# Antibody Fv variants against L-threonylcarbamoyladenylate synthase

The target is an archaeal L-threonylcarbamoyladenylate synthase.

Target sequence (residues cited without a prefix): MNGLPASAKGGAVFVYPTDTIYGLGCNASSEAAVKKIRRLKKRDKKPFSVIAPGKAWITKNCVVSKRAAAFIKNKLPGPYTVILPLKNKRCVAPSVTNGLETLGVRMPKHWFASVVAEAGVPFVTTSVNLSGGKPMTSLKDAERKVIEAADIVVYEGIKRGKPSKKIFFC

Starting Fv (heavy chain H: and light chain L:, each numbered sequentially): VH: QVQLVQSGAEVKKPGSSVKVSCKASGYILSMYFTHWVRQAPGQGLEWMGIIDEAWDATYYNQRFKGRVTITADESTSTAYMELSSLRSEDTAVYYCARSSLSIGGLDYWGQGTLVTVSS VL: DIVMTQTPLSLSVTPGQPASISCRSSQSLLLNDGYTYLHWYLQKPGQSPQLLIYKVSNRASGVPDRFSGSGSGTDFTLKISRVEAEDVGVYYCMQSASDPYTFGQGTKLEIK

Folding the sequences together gives this model.
Amino acid sequence: MNGLPASAKGGAVFVYPTDTIYGLGCNASSEAAVKKIRRLKKRDKKPFSVIAPGKAWITKNCVVSKRAAAFIKNKLPGPYTVILPLKNKRCVAPSVTNGLETLGVRMPKHWFASVVAEAGVPFVTTSVNLSGGKPMTSLKDAERKVIEAADIVVYEGIKRGKPSKKIFFC
Amino acid sequence: QVQLVQSGAEVKKPGSSVKVSCKASGYILSMYFTHWVRQAPGQGLEWMGIIDEAWDATYYNQRFKGRVTITADESTSTAYMELSSLRSEDTAVYYCARSSLSIGGLDYWGQGTLVTVSS
Amino acid sequence: DIVMTQTPLSLSVTPGQPASISCRSSQSLLLNDGYTYLHWYLQKPGQSPQLLIYKVSNRASGVPDRFSGSGSGTDFTLKISRVEAEDVGVYYCMQSASDPYTFGQGTKLEIK
């Protein structure tokens, strides 16, 4: 249990709970770990979102307008993915963004966010199930290849929340 | 080589909708932001909204009170703006334009599409 | 919304003379990346707007060096060191620091 932040920092691939559904993730600064997730997601070229280790990380690495700053202050943690322009493109591994100028950023209202905060790294968050599949709400509906490939599976029972809401700040 | 080519002029009745297309060439649509800006006859420029196609994420100027919808399709490299519940004051030239973070401004513009709303 | 105010609204200039256009924003346009998001456009008669200056002082590709931009905080200036006939049209400042993005009212430049 207390080893989860060290494993996250070290680049372990996680299946993990959020405030909404289960996610697939790793240290977003580790190209090797991110590439493992890219191989599991096969030909999906869509950008990955990250869980920020804290609000300071967001303001350090992203361009934050006054409206964005107010939202981050008042609405995070919460069930949102905030899409922000990057000012520091090296804050995540290249395979996270695939050359895009924007990053999707989350701070879930969930204890796993504390694991990411203690690890002190941005953490990839993407769906467990492959293209077009249902969200993972329980182990019964999880993609077996992904569960078998993950280094760590953190299961806390059924999660039936809706995916996070995207909010664009440009 | 960067080019934005818009659909042709339209004449519409009040209460109807218009959908203007903007075909991008010379760049990958999902790597840039697409904006819509309009200009009423003899007037200045009015920003309508923005789309980031890669995230399917939009933001609209609240002055349009939910009447504007911006979409994009990377497979055809085309962005769209739909304005509903048209009024005579919506008569304007509608422009699409591109931006990036490095520039910050609208570096390439379409040729404009005149939309005339008359009874 | 950030209000952008241009002065003058029209300007009539003898060819070869300098011109200066002012733009004031109701709020600072400086973001946390150290850049100020103020841009200038020219709309020549019958044409789409074209970008002249981005982020206060950077000339867009193909823009002659007689165009320069300056300013900070809320006060910005576009200068043309020697006005030429091809410079006629309407000049707009625009902010992209806060949505909704907003333009100044425009400044019409004419040759005397």
């Amino acid at each position: 249990m207390n080893g989860l932040p060290a494993s996250a920092k070290g680049g372990a691939v996680f299946v993990y709970p959020t405030d909404t559904i289960y996610g697939l993730g790793c240290n977003a600064s580790s190209e090797a770990a991110v590439k493992k997730i890219r191989r599991l997601k096969k030909r999906d070229k869509k950008p990955f979102s990250v869980i920020a280790p804290g609000k300071a990380w967001i303001t350090k690495n992203c361009v934050v307008s006054k409206r964005a700053a107010a939202f981050i202050k008042n609405k995070l943690p919460g069930p949102y993915t905030v899409i922000l322009p990057l000012k520091n493109k090296r804050c995540v591994a290249p395979s996270v963004t695939n050359g895009l100028e924007t990053l999707g950023v989350r701070m879930p209202k969930h204890w796993f966010a504390s694991v990411v905060a203690e690890a002190g790294v941005p953490f990839v968050t993407t769906s467990v199930n492959l293209s077009g599949g249902k969200p993972m709400t329980s182990l019964k509906d999880a993609e077996r290849k992904v569960i078998e490939a993950a280094d760590i599976v953190v299961y806390e029972g059924i999660k039936r929340g809706k995916p996070s809401k995207k909010i664009f700040f440009c | 080589q960067v080019q934005l080519v818009q659909s042709g002029a339209e004449v519409k009745k009040p209460g109807s909708s218009v959908k203007v297309s903007c075909k991008a060439s010379g760049y990958i649509l999902s790597m840039y932001f697409t904006h819509w800006v309009r200009q009423a006859p003899g007037q200045g420029l009015e920003w309508m909204g923005i789309i980031d196609e890669a995230w399917d994420a939009t933001y609209y100027n609240q002055r349009f009170k939910g009447r504007v919808t911006i979409t994009a399709d990377e497979s055809t490299s085309t962005a769209y703006m739909e304005l509903s519940s048209l009024r005579s004051e919506d008569t304007a030239v509608y422009y699409c334009a591109r931006s990036s973070l490095s520039i910050g401004g609208l570096d390439y513009w379409g040729q404009g599409t005149l939309v005339t709303v008359s009874s | 919304d950030i209000v952008m105010t241009q002065t003058p609204l029209s300007l009539s200039v003898t060819p070869g003379q300098p011109a200066s256009i002012s733009c004031r924003s109701s709020q600072s346009l400086l973001l946390n990346d150290g850049y100020t998001y103020l841009h200038w456009y020219l709309q020549k008669p019958g044409q789409s707007p074209q970008l002249l200056i981005y982020k206060v002082s950077n000339r867009a590709s193909g823009v002659p060096d007689r165009f320069s931009g300056s300013g900070s905080g809320t006060d910005f200036t576009l200068k043309i060191s020697r006005v030429e006939a091809e410079d006629v049209g309407v000049y707009y400042c625009m902010q992209s620091a806060s949505d909704p993005y907003t333009f100044g009212q425009g400044t019409k430049l004419e040759i005397k």

Every structure and binding effect described here is computed, not measured.

## Design 1: H:Ala54Trp

H:Ala54Trp is a far poorer predicted binder than the starting design. The alanine, in CDR-H2, rests against target Leu100. With tryptophan, the model finds no reliable placement for the antibody, which suggests too little room for a large ring.

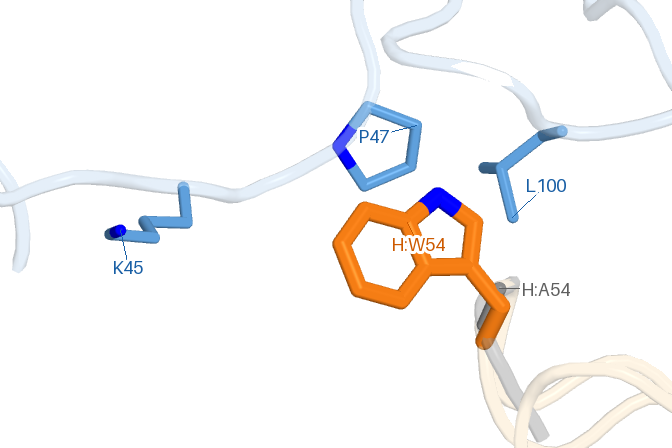
H:Ala54Trp near Lys45, Pro47 and Leu100, with the old side chain gray, the new one orange and target residues blue. Dashes in these pictures mark polar contacts in a single prediction; a bond that most other predictions lack is treated as absent in the text.

## Design 2: H:Ala54His + H:Leu101Asp

With H:Ala54His + H:Leu101Asp, the Fv is much less likely to bind, by the model. H:Leu101 in CDR-H3 originally lies against Val63, Pro85, Leu86 and Glu101, and the variant has no dependable bound structure. Aspartate may be repelled by Glu101, and histidine may crowd Leu100, but their effects cannot be separated.

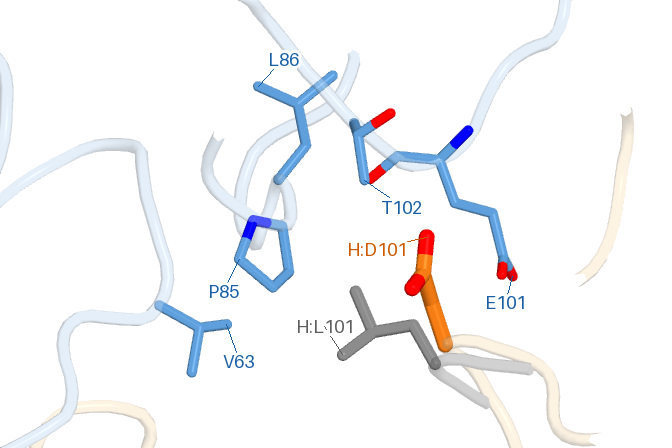
H:Leu101Asp, overlaid on the earlier pose, among Val63, Pro85, Leu86 and Glu101.

## Design 3: H:Trp55Asn

H:Trp55Asn gives a much poorer predicted binder. This CDR-H2 tryptophan nestles against Pro47, Ser49, Ile83, Leu103 and Gly104, hydrogen-bonds to Thr102, and bonds through its backbone to Lys166. The variant cannot be placed with confidence, probably because a small polar amide is no substitute for the broad indole surface.

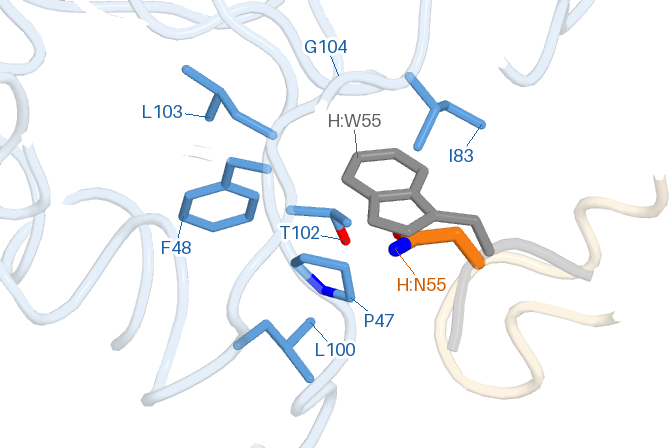
H:Trp55Asn, superimposed on the earlier pose, with Pro47, Ile83, Thr102 and Leu103.

## Design 4: H:Ala54Leu + H:Trp55Ile

The model rates H:Ala54Leu + H:Trp55Ile far less likely to bind. No convincing complex emerges, although both new residues are hydrophobic. The pair adds bulk beside Leu100 and removes the ring beside Pro47 and Ile83, so a mismatch in shape at either position could be responsible.

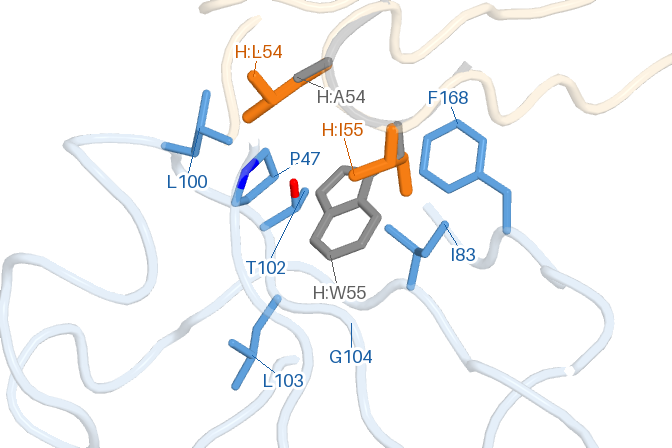
H:Ala54Leu + H:Trp55Ile, laid onto the earlier pose, near Pro47, Ile83, Leu100 and Thr102.

## Design 5: H:Tyr59His

H:Tyr59His is about as good a predicted binder as the start, which remains the running best. The CDR-H2 tyrosine leans on Arg67, whereas histidine only grazes Arg67 and Phe168. The tyrosine contact seems to contribute little.

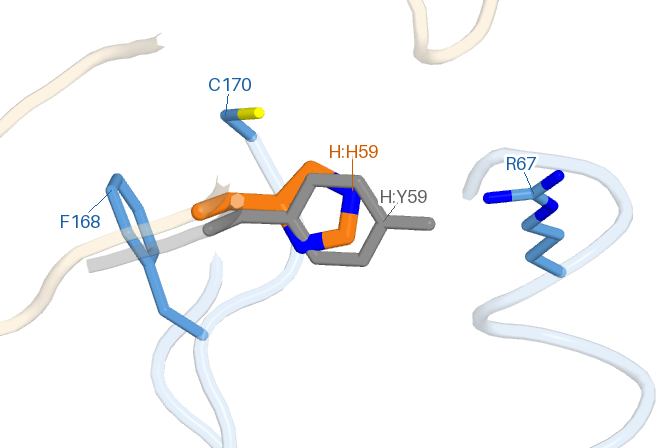
H:Tyr59His beside Arg67, Phe168 and Cys170.

## Design 6: H:Leu101Thr + L:Asp99Gln

H:Leu101Thr + L:Asp99Gln is a better predicted binder and becomes the running best. Threonine gives up Val63 and Leu86, keeps the packing against Pro85 and Glu101 and the backbone hydrogen bond to Glu101, and adds a hydroxyl bond to that glutamate. In CDR-L3, glutamine trades the aspartate's packing and salt bridge with Arg67 for a hydrogen bond to the Cys170 backbone.

Elsewhere, L:Leu31 meets Ser65, while H:Ile50 leaves Cys170 and L:Gln27 loses its bond to Lys66. The new polar contacts may outweigh the losses, but neither mutation can be credited alone.

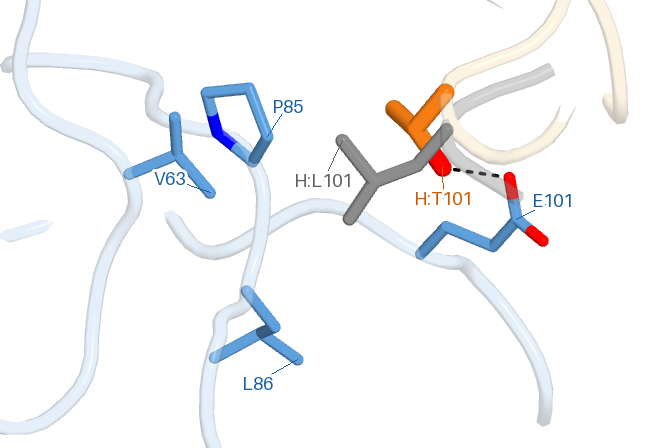
H:Leu101Thr with Val63, Pro85, Leu86 and Glu101.

## Design 7: H:Met31Lys

By the model, H:Met31Lys leaves the likelihood of binding essentially unchanged, and it is not kept. Methionine in CDR-H1 lies along Gly99 and Leu100, while lysine merely skims the loop from Asn98 to Glu101. The packing appears dispensable, and the new charge forms no salt bridge.

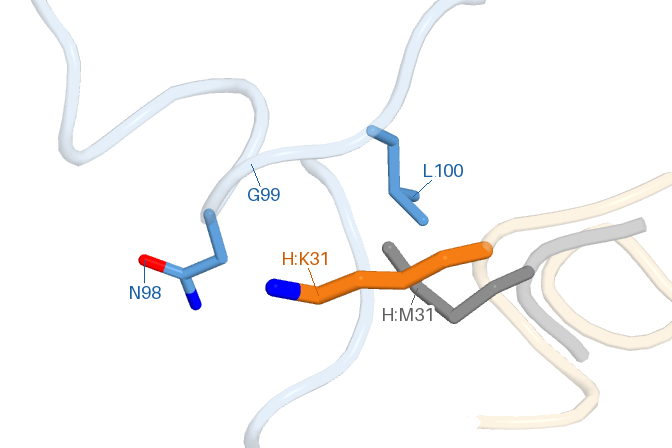
H:Met31Lys next to Asn98, Gly99 and Leu100.

## Design 8: H:Trp55Val + H:Ser102His

A far poorer predicted binder results from H:Trp55Val + H:Ser102His. Valine retains Pro47, Ile83 and the backbone bond to Lys166, but loses Leu103, Gly104 and the hydrogen bond to Thr102. In CDR-H3, H:His102 only brushes Glu101, as the serine does. H:Thr101 also loses its backbone bond to Glu101, and L:Asn32 its contact with Val63. Given design 3, the missing tryptophan is the likelier cause, though histidine may contribute.

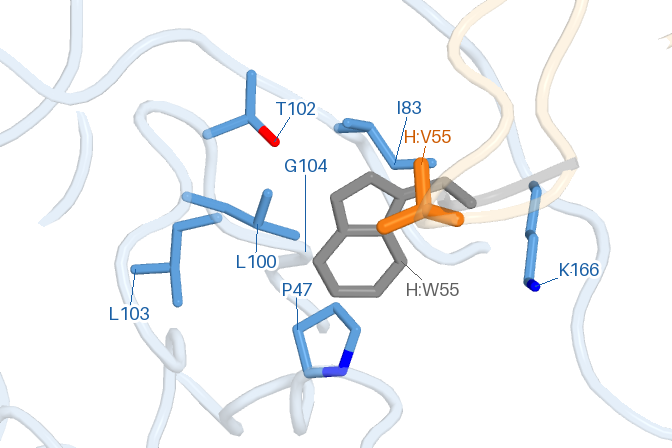
H:Trp55Val among Pro47, Ile83, Thr102, Leu103, Gly104 and Lys166.

## Design 9: H:Ile50Met

H:Ile50Met is less likely to bind, by the model. Either side chain at this CDR-H2 position touches Phe168, but the neighbours change: H:Asp52 and H:Ala57 lose Phe168, H:Tyr59 gains it, and H:Phe33 loses Cys170. The branched isoleucine may support the surrounding packing better than the longer, flexible methionine.

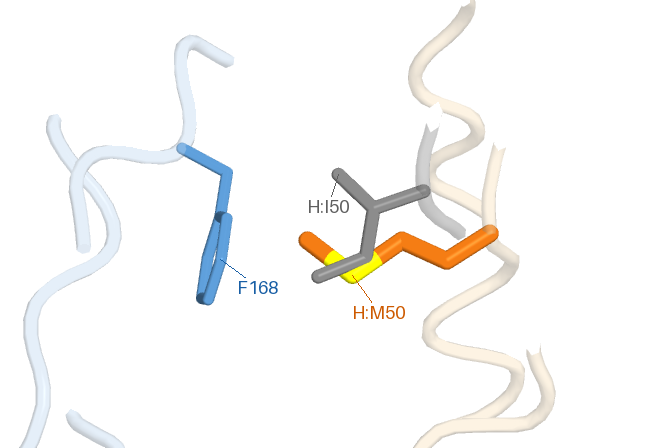
H:Ile50Met beside Phe168.

## Design 10: L:Ser98Asp

L:Ser98Asp makes a better predicted binder and is carried into the running best. The CDR-L3 serine hardly reaches Arg67. Aspartate hydrogen-bonds to Ser65 and the Arg67 backbone, and sits against Lys66 and Arg67. Framework residue L:Asp1 gains a salt bridge with Arg67, while L:Leu31 releases Ser65. A carboxylate plausibly suits this spot, where a loop enters a positively charged stretch of helix and offers hydrogen-bond donors.

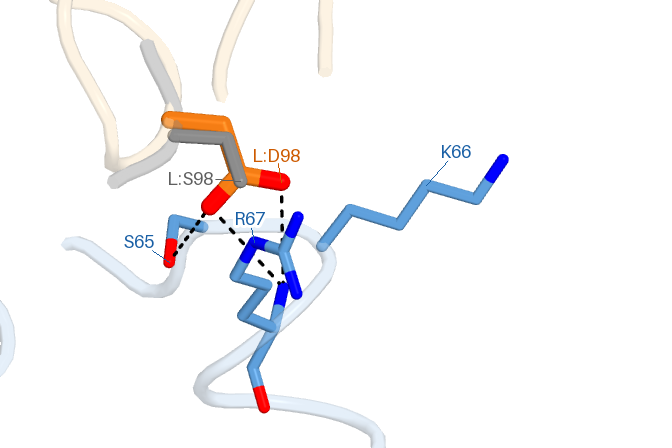
L:Ser98Asp with Ser65, Lys66 and Arg67.

## Design 11: L:Gln27Trp + L:Asp98Tyr

Compared with the running best, L:Gln27Trp + L:Asp98Tyr is a poorer predicted binder. The CDR-L1 glutamine, which again hydrogen-bonds to Lys66 in the running best, gives way to a ring that only rests against it. Tyrosine contacts Ser65 and Lys66 but makes neither of the aspartate's hydrogen bonds. L:Leu31 regains Ser65, and the L:Asp1 salt bridge disappears. Taken together, the mutations suggest that this patch prefers polar partners to aromatic bulk.

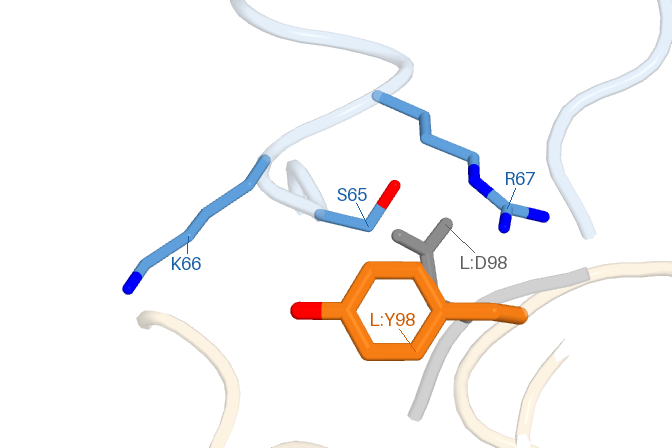
L:Asp98Tyr near Ser65, Lys66 and Arg67.

## Design 12: H:Phe33Val

H:Phe33Val makes binding less likely, by the model. The CDR-H1 phenylalanine spans Thr102, Phe168 and Cys170, whereas valine reaches only Phe168. H:Thr101 also loses its side-chain bond to Glu101. Valine is probably too short to cover this surface.

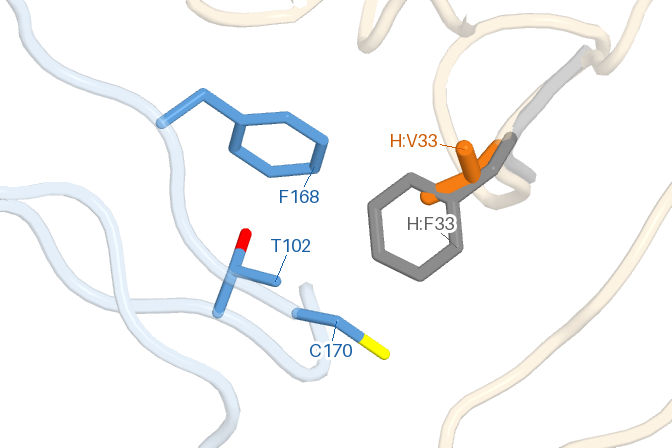
H:Phe33Val facing Thr102, Phe168 and Cys170.

## Design 13: H:Ala57Lys

The H:Ala57Lys design is a poorer predicted binder. In CDR-H2, lysine keeps the alanine's contact with Phe168 and adds Ile83 and Lys166, while H:Tyr59 picks up Arg67. However, H:Trp55 exchanges its backbone bond to Lys166 for simple packing, and Arg67 loses both the L:Asp1 salt bridge and a bond with the L:Gln99 backbone. These losses, perhaps with repulsion from Lys166, seem to cost more than the extra packing returns.

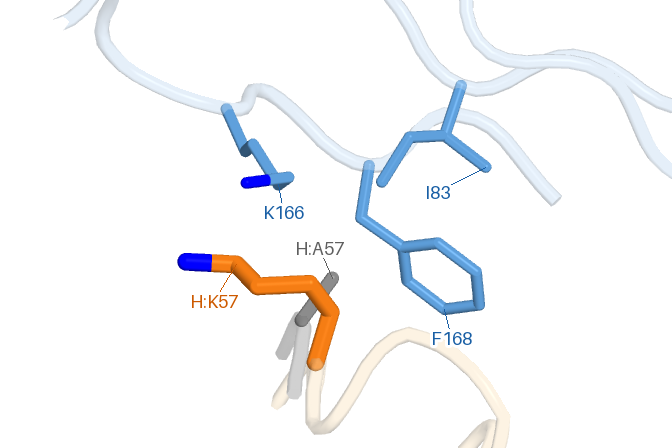
H:Ala57Lys alongside Ile83, Lys166 and Phe168.

## Design 14: H:Phe33Trp

As a predicted binder, H:Phe33Trp is roughly level with the running best, so phenylalanine stays. Tryptophan preserves the contacts with Thr102, Phe168 and Cys170 and extends to Pro85, while L:Tyr101 gains packing against Cys170. Read with design 12, this suggests that an aromatic ring is useful here and that enlarging it adds little.

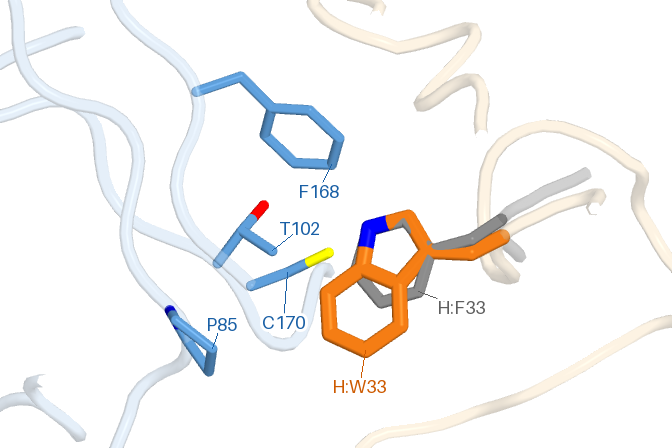
H:Phe33Trp with Pro85, Thr102, Phe168 and Cys170.

## Design 15: H:Asp52Ser

H:Asp52Ser is more likely to bind, by the model, and becomes the running best. Both side chains at this CDR-H2 position lie against Phe168, so the contacts do not explain the gain. The aspartate's initial hydrogen bond to Thr102 is already absent before this mutation, and a neutral serine may be cheaper to shield from water than a carboxylate.

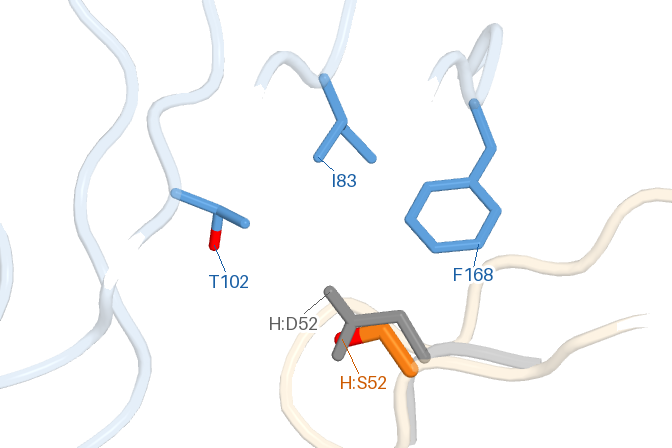
H:Asp52Ser near Ile83, Thr102 and Phe168.

## Design 16: H:Thr101Val

The model finds H:Thr101Val about equally likely to bind, and threonine is retained. The similarly shaped valine keeps the packing against Pro85 and Glu101 and the backbone bond. The hydroxyl bond to Glu101 goes, but H:Ser102 forms one instead. The threonine's bond may therefore be either minor or replaceable.

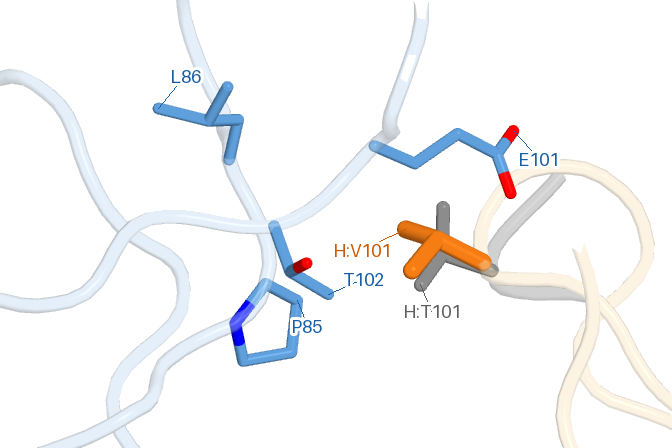
H:Thr101Val beside Pro85, Leu86, Glu101 and Thr102.

## Design 17: L:Pro100Leu

L:Pro100Leu is a comparable predicted binder and is not carried forward. Proline and leucine alike make only glancing contact with Arg67, so this CDR-L3 position appears peripheral. H:Ser102 gains a hydrogen bond to Glu101 without evident benefit.

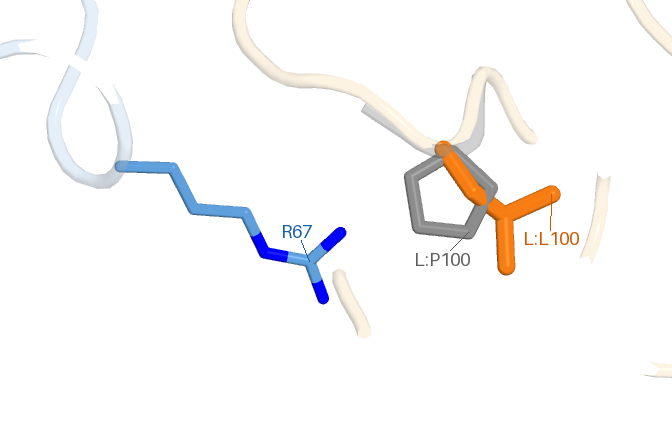
L:Pro100Leu next to Arg67.

## The overall best

Design 15 is the overall best, carrying H:Asp52Ser + H:Leu101Thr + L:Ser98Asp + L:Asp99Gln. It is a far better predicted binder than the start, and its interface is modelled with confidence.

Final sequence: VH: QVQLVQSGAEVKKPGSSVKVSCKASGYILSMYFTHWVRQAPGQGLEWMGIISEAWDATYYNQRFKGRVTITADESTSTAYMELSSLRSEDTAVYYCARSSTSIGGLDYWGQGTLVTVSS VL: DIVMTQTPLSLSVTPGQPASISCRSSQSLLLNDGYTYLHWYLQKPGQSPQLLIYKVSNRASGVPDRFSGSGSGTDFTLKISRVEAEDVGVYYCMQSADQPYTFGQGTKLEIK

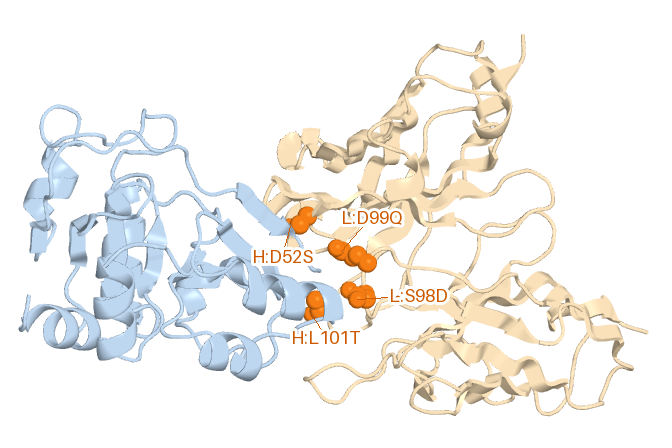
The final complex, with the target pale blue, the binder pale orange and side chains that differ from the start as orange spheres.

## What this target wants from a binder

The predictions favor an aromatic core on the heavy chain: H:Trp55 against Pro47, Ile83 and the strand from Thr102 to Gly104, and phenylalanine or tryptophan at H:33 over Phe168 and Cys170. Around it, they favor the branched H:Ile50 and the small, neutral H:Ser52, H:Ala54 and H:Ala57. Threonine or valine serves at H:101, beside Pro85 and Glu101.

On the light chain, the predictions favor polar partners: L:Asp98 at Ser65 and Arg67, and L:Gln99, tested only together with H:Thr101, at the Cys170 backbone. L:Asn32 bonds to the backbone of Thr59, Cys62 and Val64, though its importance is untested.

The substitutions tried at H:31, H:59 and L:100 make little predicted difference. The model disfavors replacing H:Trp55, shrinking H:Phe33, adding bulk at H:54, methionine at H:50, lysine at H:57, and paired aromatics at L:27 and L:98.